A single arginine, set on a strand between acidic neighbours, was the only positively charged residue in the site considered here. The rest of the site came from a helix and nearby loops of the target, a putative pterin-4-alpha-carbinolamine dehydratase from an Actinomycetota bacterium. The binder was a 116-residue nanobody.

Target sequence (possibly one domain of the protein): MNRISDAAFLTWVANHPDWVREDETIFKTRRGDTFAAAMGFVTGIGVLADTADHHPDIDIRYRDVTVALTTHSEHALTTKDLELAAAIDALP

Starting nanobody: EVQLVESGGGLVQAGGSLRLFCAASGFDFKRSNFAWLRQAPGKRREWVALIKKDGSTEYADSVKDRFTISRDNAKNTVSLQMNSLKPEDTAIYFCARWFRREGPLWGQGTQVTVSS

Predicted complex (target, then binder):
Amino acid sequence: MNRISDAAFLTWVANHPDWVREDETIFKTRRGDTFAAAMGFVTGIGVLADTADHHPDIDIRYRDVTVALTTHSEHALTTKDLELAAAIDALP
Amino acid sequence: EVQLVESGGGLVQAGGSLRLFCAASGFDFKRSNFAWLRQAPGKRREWVALIKKDGSTEYADSVKDRFTISRDNAKNTVSLQMNSLKPEDTAIYFCARWFRREGPLWGQGTQVTVSS
Repeated sequence: MNRISDAAFLTWVANHPDWVREDETIFKTRRGDTFAAAMGFVTGIGVLADTADHHPDIDIRYRDVTVALTTHSEHALTTKDLELAAAIDALP
Repeated sequence: EVQLVESGGGLVQAGGSLRLFCAASGFDFKRSNFAWLRQAPGKRREWVALIKKDGSTEYADSVKDRFTISRDNAKNTVSLQMNSLKPEDTAIYFCARWFRREGPLWGQGTQVTVSS
């Protein structure tokens, strides 16, 4: 698990453009077609998070799900954050 | 409106040179960091060079000593001087504004094609 350099983040976000960064946290909001679809997305994130042993903060407002990732123990973005974010992008 | 507009791309023979320009508007240019990235056919986008607001620069190993990133705070432009071009430099080149604490803003890109 390594902290992310500026160059590595720029390369990563260029290929994952829906993620935005604030300080050492990255965020994405995805709107489900229905509330049930939004909850399915949250469940998918939960499975990915448990598999990775790395867990995002998730905010659910009706059909809008906002996912936030950072590595608290490092007070920084790490490869775990980017890897999980990429896996979340792959969810249906 | 916040914009980045790239220009200067084109067709060039291997060993040649090109200079890319990125015109920025709608934000505080001198307090911003910038980068050039590129995407070759069938490949993922990769960073090429970055320049911070303090003027410091970094380069990808594949372009080090051949490319030079620079900024002109008076004209709100970022440039990429590309020398000793190789066919593997063929790509769409994107200018990006970035902060460590924000996602990047980038333009639509400019095509660079290096023929052998």

Nothing was tested at the bench, so every structure and every effect on binding is a model's prediction. Numbering runs sequentially along each chain, with no antibody scheme. Each mutant was built on the best design so far, called the working design, and compared with it. The first working design was the starting nanobody, which could not be placed reliably on the target.

## Mutant 1: R100N+R101G

R100N+R101G, in the binder's CDR3 loop, was expected to make little difference. It traded adjacent long, positive side chains for a small amide and a glycine. The binding orientation remained uncertain, leaving no contacts to interpret, and the starting design stayed in place.

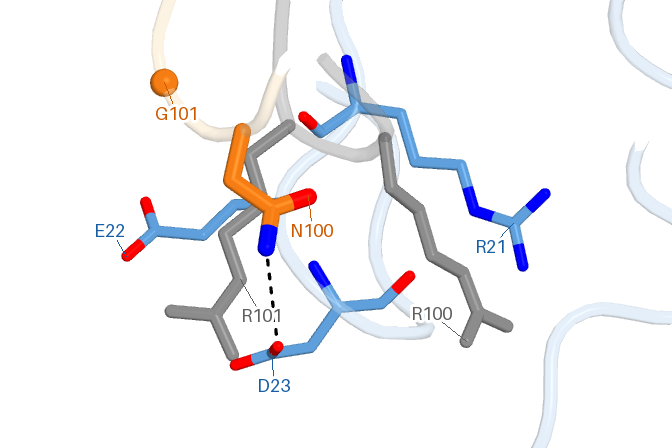
R100N+R101G near target R21, E22 and D23, with old side chains in gray, new ones in orange and target residues in blue. Throughout, dashed lines are the polar contacts of just the one model drawn; the text follows the consensus of the predictions, so the two can differ.

## Mutant 2: L50K+P104K

L50K+P104K was expected to hurt binding. Lysines replaced a hydrophobic leucine in CDR2 and a backbone-constraining proline in CDR3. Neither parent nor mutant settled on the target, so contacts could not explain the loss.

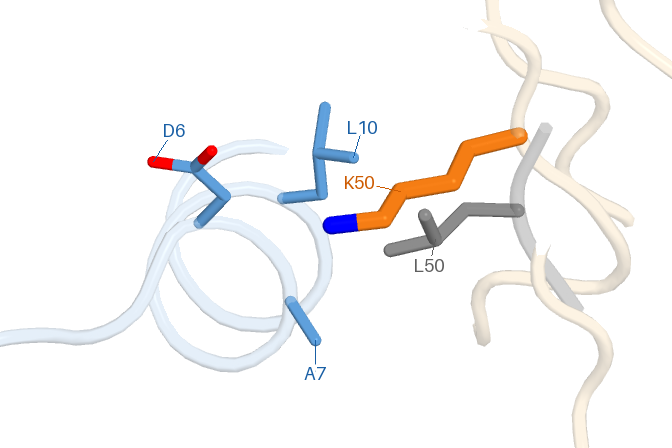
L50K with target D6, A7 and L10.

## Mutant 3: R101G

R101G alone was expected to help, and it gave the new working design. The nanobody now took up a definite position on the target, although G101 itself made no lasting contact. Glycine has no side chain and allows backbone angles that other residues resist, so it may have let CDR3 adopt a better-fitting shape. Since mutant 1 also contained this glycine, R100N had apparently cancelled the benefit there.

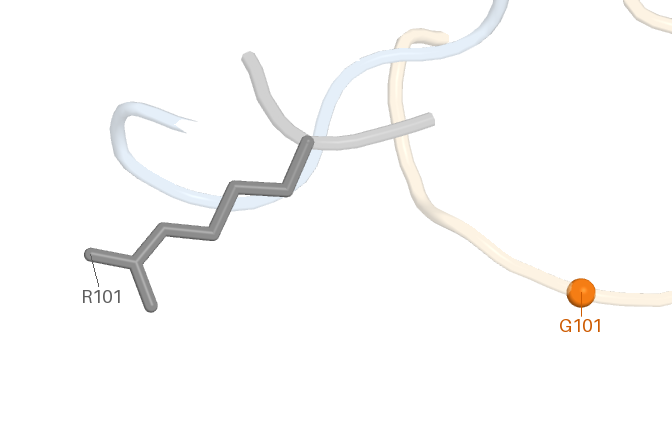
R101G, with no target residue near enough to draw.

## Mutant 4: K52E+W98F

The pair K52E+W98F was expected to hurt. In the working design, K52 of CDR2 formed a salt bridge with target D6, while W98 of CDR3 lay against target D6, F9, L10 and R21. The mutant no longer docked convincingly. Glutamate would repel D6 and phenylalanine would cover less surface than tryptophan, so either mutation could have been responsible.

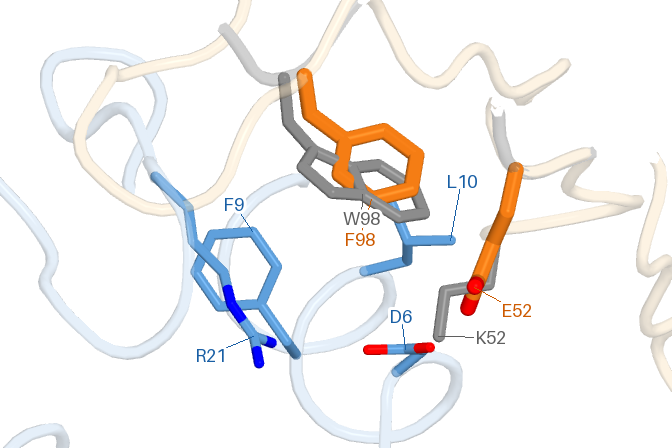
K52E+W98F laid onto the earlier pose, with target D6, F9, L10 and R21.

## Mutant 5: F99M+L105I

Little change was expected from F99M+L105I, and the working design was retained. Both CDR3 positions had been peripheral, with F99 grazing target R21 and L105 grazing target V13, P17 and W19. Their replacements held no stable contact.

The nanobody also shifted. Its framework residues R45 and W47 gained backbone hydrogen bonds to target N15 and T11, and its L50 met target A7, while framework packing against target L10 and A14 was lost. These gains and losses may have balanced out.

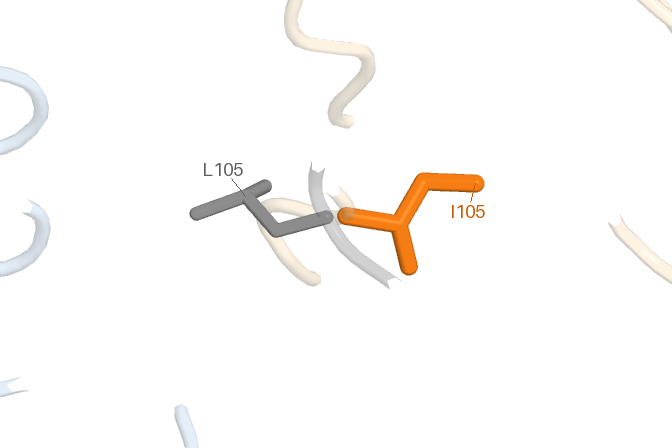
L105I, with no target residue within drawing range.

## Mutant 6: R100N+G103K

R100N+G103K was expected to help and was carried forward. Binder R100 had rested against target V20, E22 and F27. The shorter N100 instead lay against E22 and D23 and hydrogen-bonded to D23, including its backbone. Where G103 had offered no persistent contact, K103 reached target V20 and formed a salt bridge with D18.

The pose moved as well, bringing the backbone of binder G101 into a hydrogen bond with that of target R21. Binder W47 gained a backbone hydrogen bond to target T11 and L50 met A7, at the cost of some framework packing on L10 and A14. This sequence differed from mutant 1 only by G103K, so the lysine was what improved the asparagine-containing loop, plausibly by anchoring it at D18.

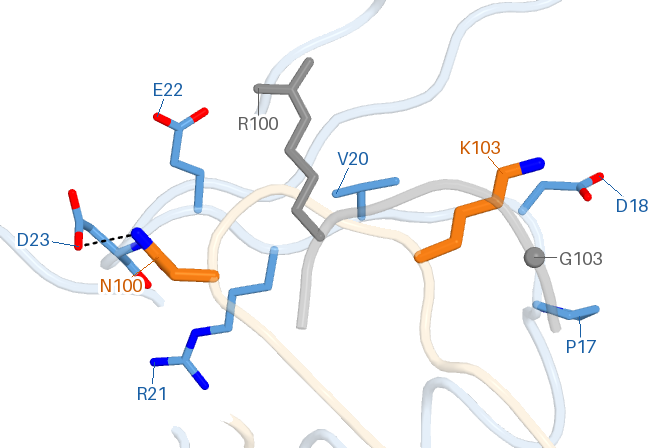
R100N+G103K with target D18, V20, R21, E22 and D23.

## Mutant 7: E58D+G101Y

E58D+G101Y was expected to hurt severely. Shortening E58 in CDR2 removed only a glancing contact with target A7. Y101 kept the backbone hydrogen bond to target R21, lay against E22 and hydrogen-bonded to D23, but binder N100 lost its packing against D23. The tyrosine may have disturbed its neighbour, though E58D could not be excluded as a cause. New contacts did not guarantee a better design.

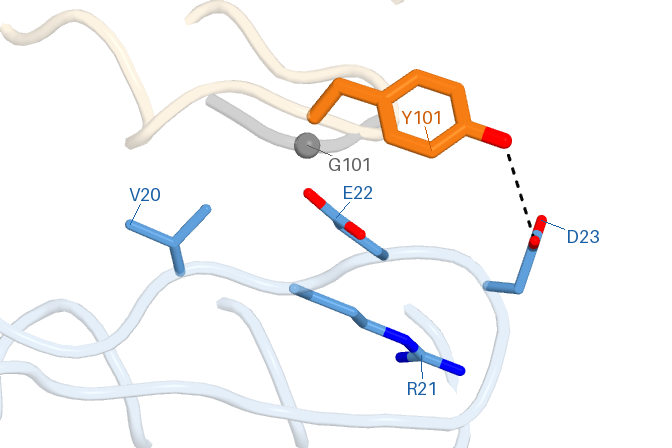
G101Y with target V20, R21, E22 and D23.

## Mutant 8: K103Y

On its own, K103Y was expected to hurt badly. The salt bridge to target D18 and the contact with V20 disappeared, and Y103 made a backbone hydrogen bond with target R21 instead. Binder G101 now paired with the backbone of target D23, while N100 lost its hold on E22 and D23. Without the lysine's charge, CDR3 seemed to have slipped out of register along the target strand.

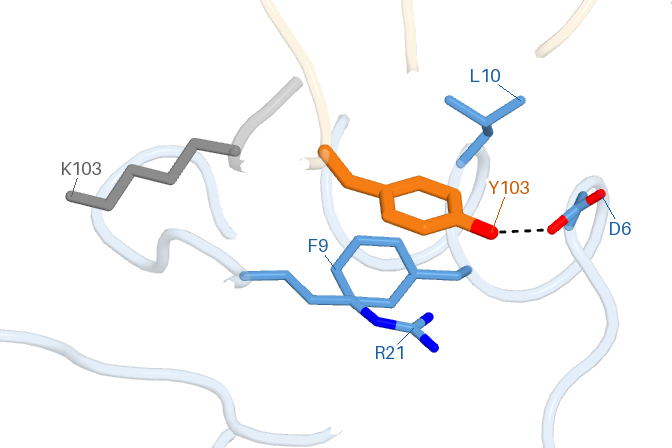
K103Y with target D6, F9, L10 and R21.

## Mutant 9: G101S+K103I

G101S+K103I was also expected to hurt greatly. Binder I103 still touched target V20, as suits a hydrophobic side chain, but could not pair with D18. S101 leaned on target R21 and E22 without the glycine's backbone hydrogen bond, and N100 again lost its hydrogen bonding to D23. New contacts from binder R45 and P104 evidently did not compensate. The blame could not be divided between the mutations.

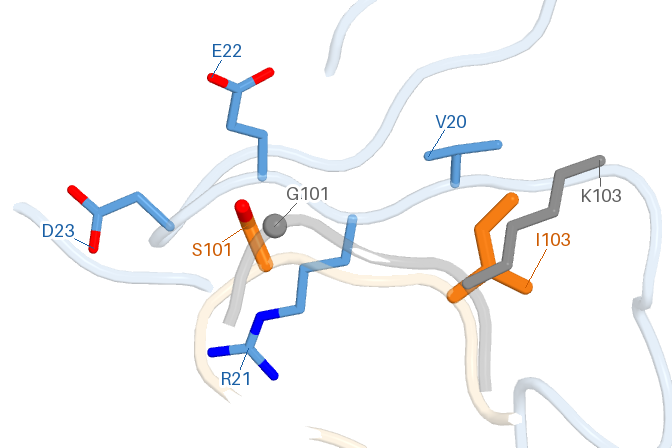
G101S+K103I with target V20, R21, E22 and D23.

## Mutant 10: N100Y

The single mutation N100Y was expected to hurt. Tyrosine spread across target R21, E22 and D23 and reached far enough to hydrogen-bond to D6, but it gave up the asparagine's hydrogen bonding to D23. A short amide matched to that loop appeared to be worth more than broader coverage.

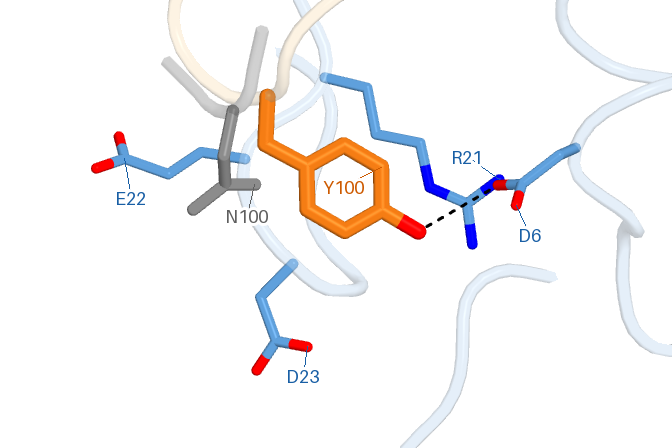
N100Y with target D6, R21, E22 and D23.

## Mutant 11: L50N+G101N

L50N+G101N was expected to hurt binding substantially. Binder L50 had made a nonpolar contact with target A7, whereas the polar N50 only brushed D6 and A7. N101 preserved the backbone hydrogen bond to target R21 and added contact with E22. These modest changes did not account well for so large a loss, though weaker helix packing or a less pliable CDR3 may have contributed.

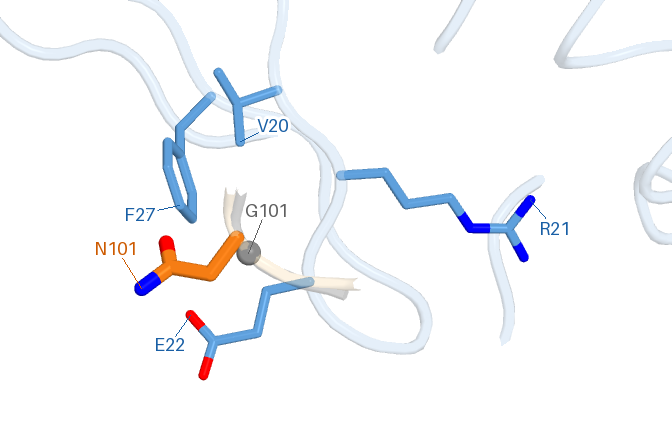
G101N with target V20, R21, E22 and F27.

## Mutant 12: N100D

N100D was expected to hurt. Aspartate has nearly the shape of asparagine, and it kept the contact with target E22 and the hydrogen bond to the backbone of D23. However, it lost the rest of the interaction with D23 and put a negative charge beside E22. With size held constant, the likely causes were repulsion and the loss of the amide's hydrogen-bond donor.

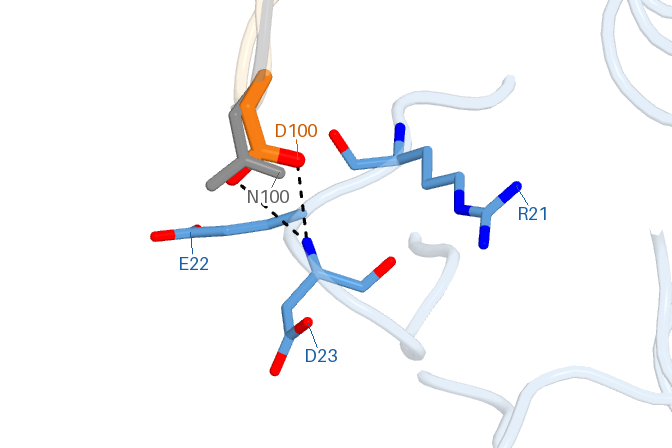
N100D with target R21, E22 and D23.

## Mutant 13: N100W

With N100W, the change was expected to hurt a great deal. The indole ring rested against target R21 and E22, but this position no longer engaged D23. Binder G101 gained a backbone hydrogen bond to E22, which was apparently a poor substitute. A large, mostly nonpolar ring seemed ill suited to this acidic loop.

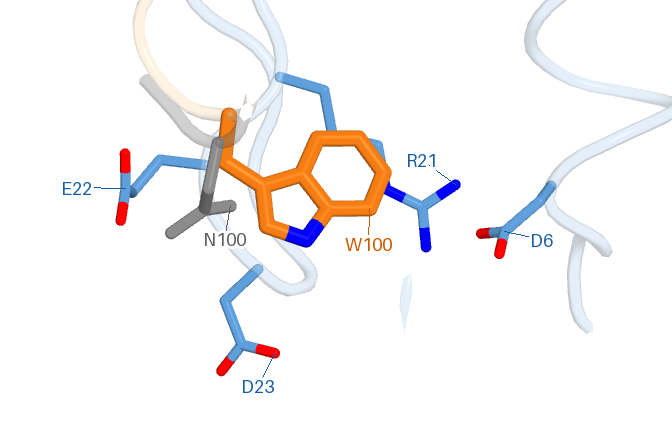
N100W with target D6, R21, E22 and D23.

## Mutant 14: N100F

N100F was likewise expected to hurt sharply. Phenylalanine touched only target R21, leaving E22 and D23 behind, although binder R45 gained a backbone hydrogen bond to target N15. Tyrosine differs from it only by a hydroxyl and had done less damage, perhaps because that group could still bond to an acidic residue.

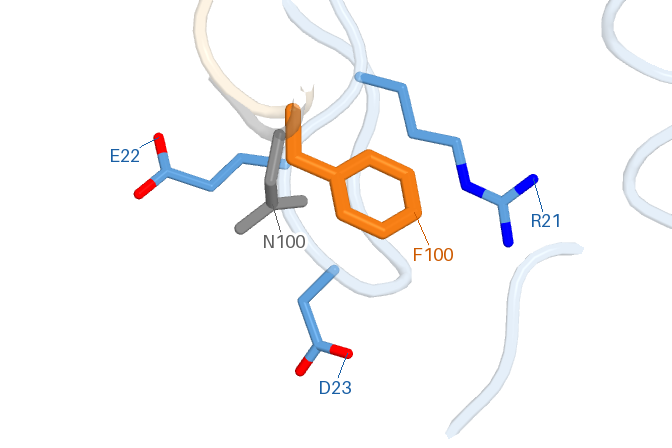
N100F with target R21, E22 and D23.

## Mutant 15: G101R+K103I

G101R+K103I was expected to hurt heavily, and no dependable binding orientation remained. The mutant restored the arginine of the starting design and removed the lysine that paired with target D18. CDR3 kept its net charge, which suggested that the placement of the charge, or the freedom given by glycine, mattered more than the total.

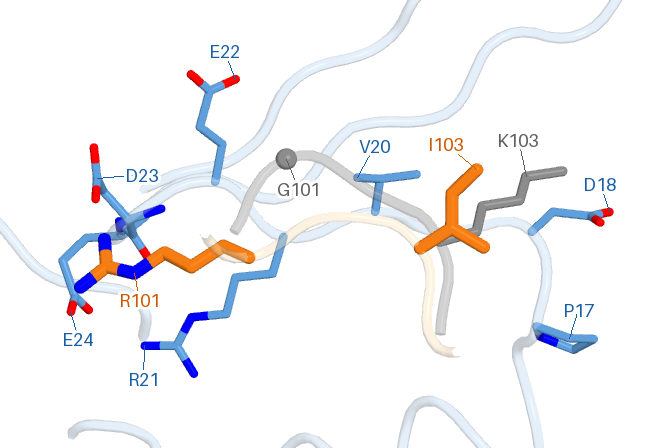
G101R+K103I laid onto the earlier pose, with target D18, V20, R21, E22 and D23.

## Mutant 16: L50F+K103S

L50F+K103S was expected to hurt markedly, and this nanobody could not be positioned with confidence either. Serine is too short and lacks the charge to replace the lysine's bridge to target D18. Phenylalanine may also have crowded the helix at target A7, but its effect was not isolated.

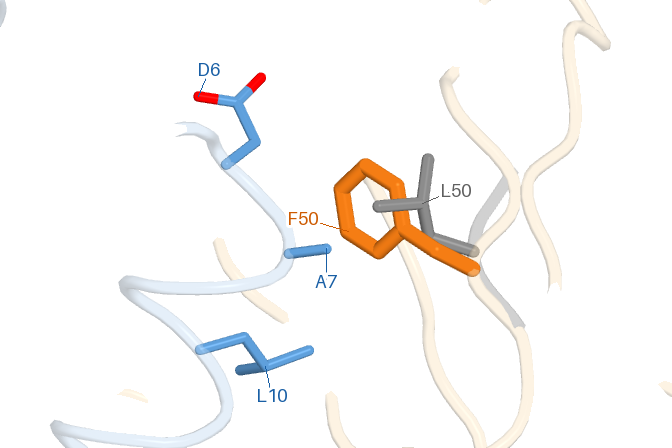
L50F with target D6, A7 and L10.

## Mutant 17: K52R+F99R

K52R+F99R was expected to help, and it became the working design. Binder R52 kept the salt bridge to target D6, and R99 only skimmed target R21, as F99 had. The contacts therefore did not explain the gain. Arginine's flat guanidinium group may have paired better with D6, or the added positive charge may have suited the acidic site, but neither mutation was tried alone.

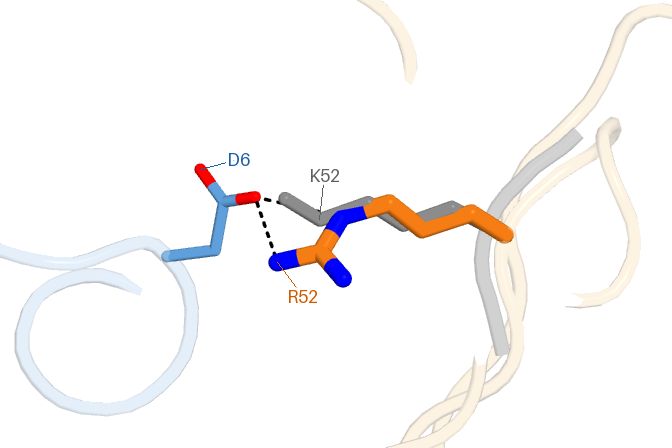
K52R with target D6.

## Mutant 18: F34M+W98L

F34M+W98L was expected to hurt. Position 34 in CDR1 had no regular contact with the target before or after. Binder W98 had spanned target D6 and L10, while the smaller L98 reached only L10. Framework residues L37 and W47 moved against target L10 and R45 hydrogen-bonded to N15, but binder L50 left A7. Reduced coverage of the helix was a plausible cause, though F34M might have acted within the nanobody.

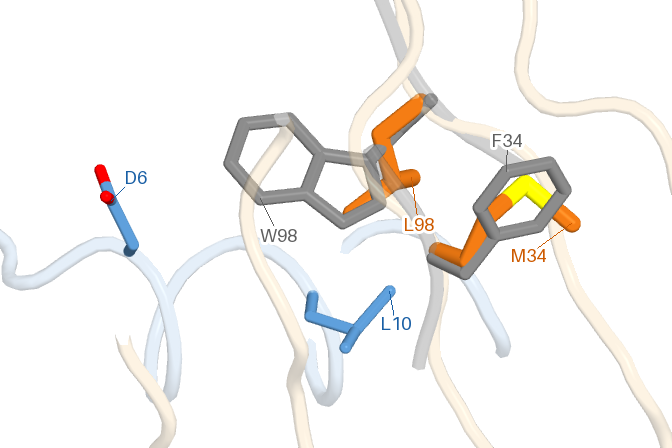
F34M+W98L with target D6 and L10.

## Mutant 19: N33L+W98L

N33L+W98L was expected to hurt as well. Binder L33 in CDR1 touched target D6, which N33 had not steadily done, while L98 lay against target F9 and L10 and binder A35 also met L10. The leucines apparently could not stand in for the broad indole ring. W98L was shared with mutant 18, making it the likelier cause, though it was never isolated.

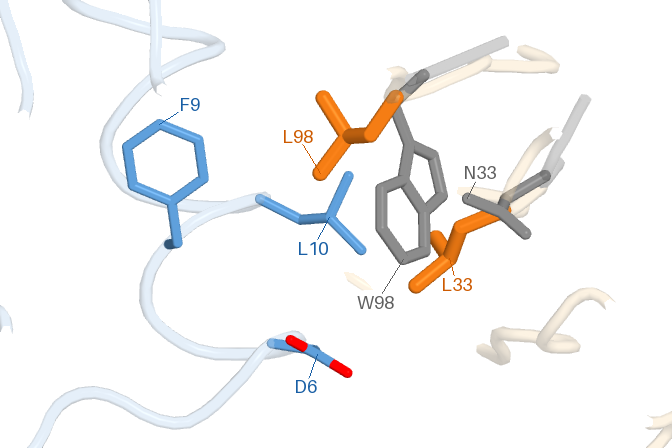
N33L+W98L with target D6, F9 and L10.

## The resulting design

The best design overall was mutant 17, which carried K52R+F99R+R100N+R101G+G103K. It was predicted to bind far better than the start, with a modelled interface of moderate confidence.

Final nanobody: EVQLVESGGGLVQAGGSLRLFCAASGFDFKRSNFAWLRQAPGKRREWVALIRKDGSTEYADSVKDRFTISRDNAKNTVSLQMNSLKPEDTAIYFCARWRNGEKPLWGQGTQVTVSS

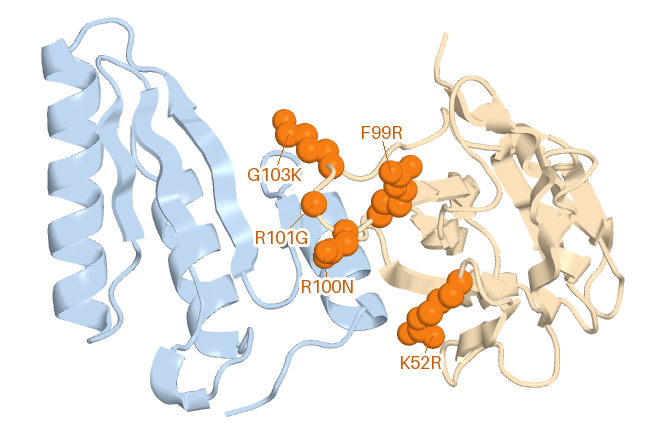
The whole final complex, with the target in pale blue, the binder in pale orange and side chains that differ from the start as orange spheres.

## What the target asked of a binder

Along the target's strand and loops, the predictions favored a precisely arranged CDR3. Position 103 called for a long, positive side chain, with lysine lying across V20 to reach D18. Position 101 favored glycine, whose backbone paired with that of R21. With those in place, position 100 favored asparagine, a short, neutral amide able to hydrogen-bond to D23 without repelling E22.

On the target's helix, the predictions favored a positive residue at binder position 52 opposite D6, tryptophan at 98 over D6 and L10, and leucine at 50 against A7, although these positions were changed only in paired mutations. Arginine at 99 accompanied a gain without a clear contact role. Binder R44, R45, W47, P104 and W106 completed the interface along target A7, T11, V13, A14 and N15.

The predictions argued against aromatic or acidic residues at 100, any of the side chains tried at 101, and uncharged residues at 103. Less directly, they discouraged an acid at 52 or a smaller residue at 98. Extra contacts generally brought no predicted benefit when they came at the expense of the polar links to target D18 and D23.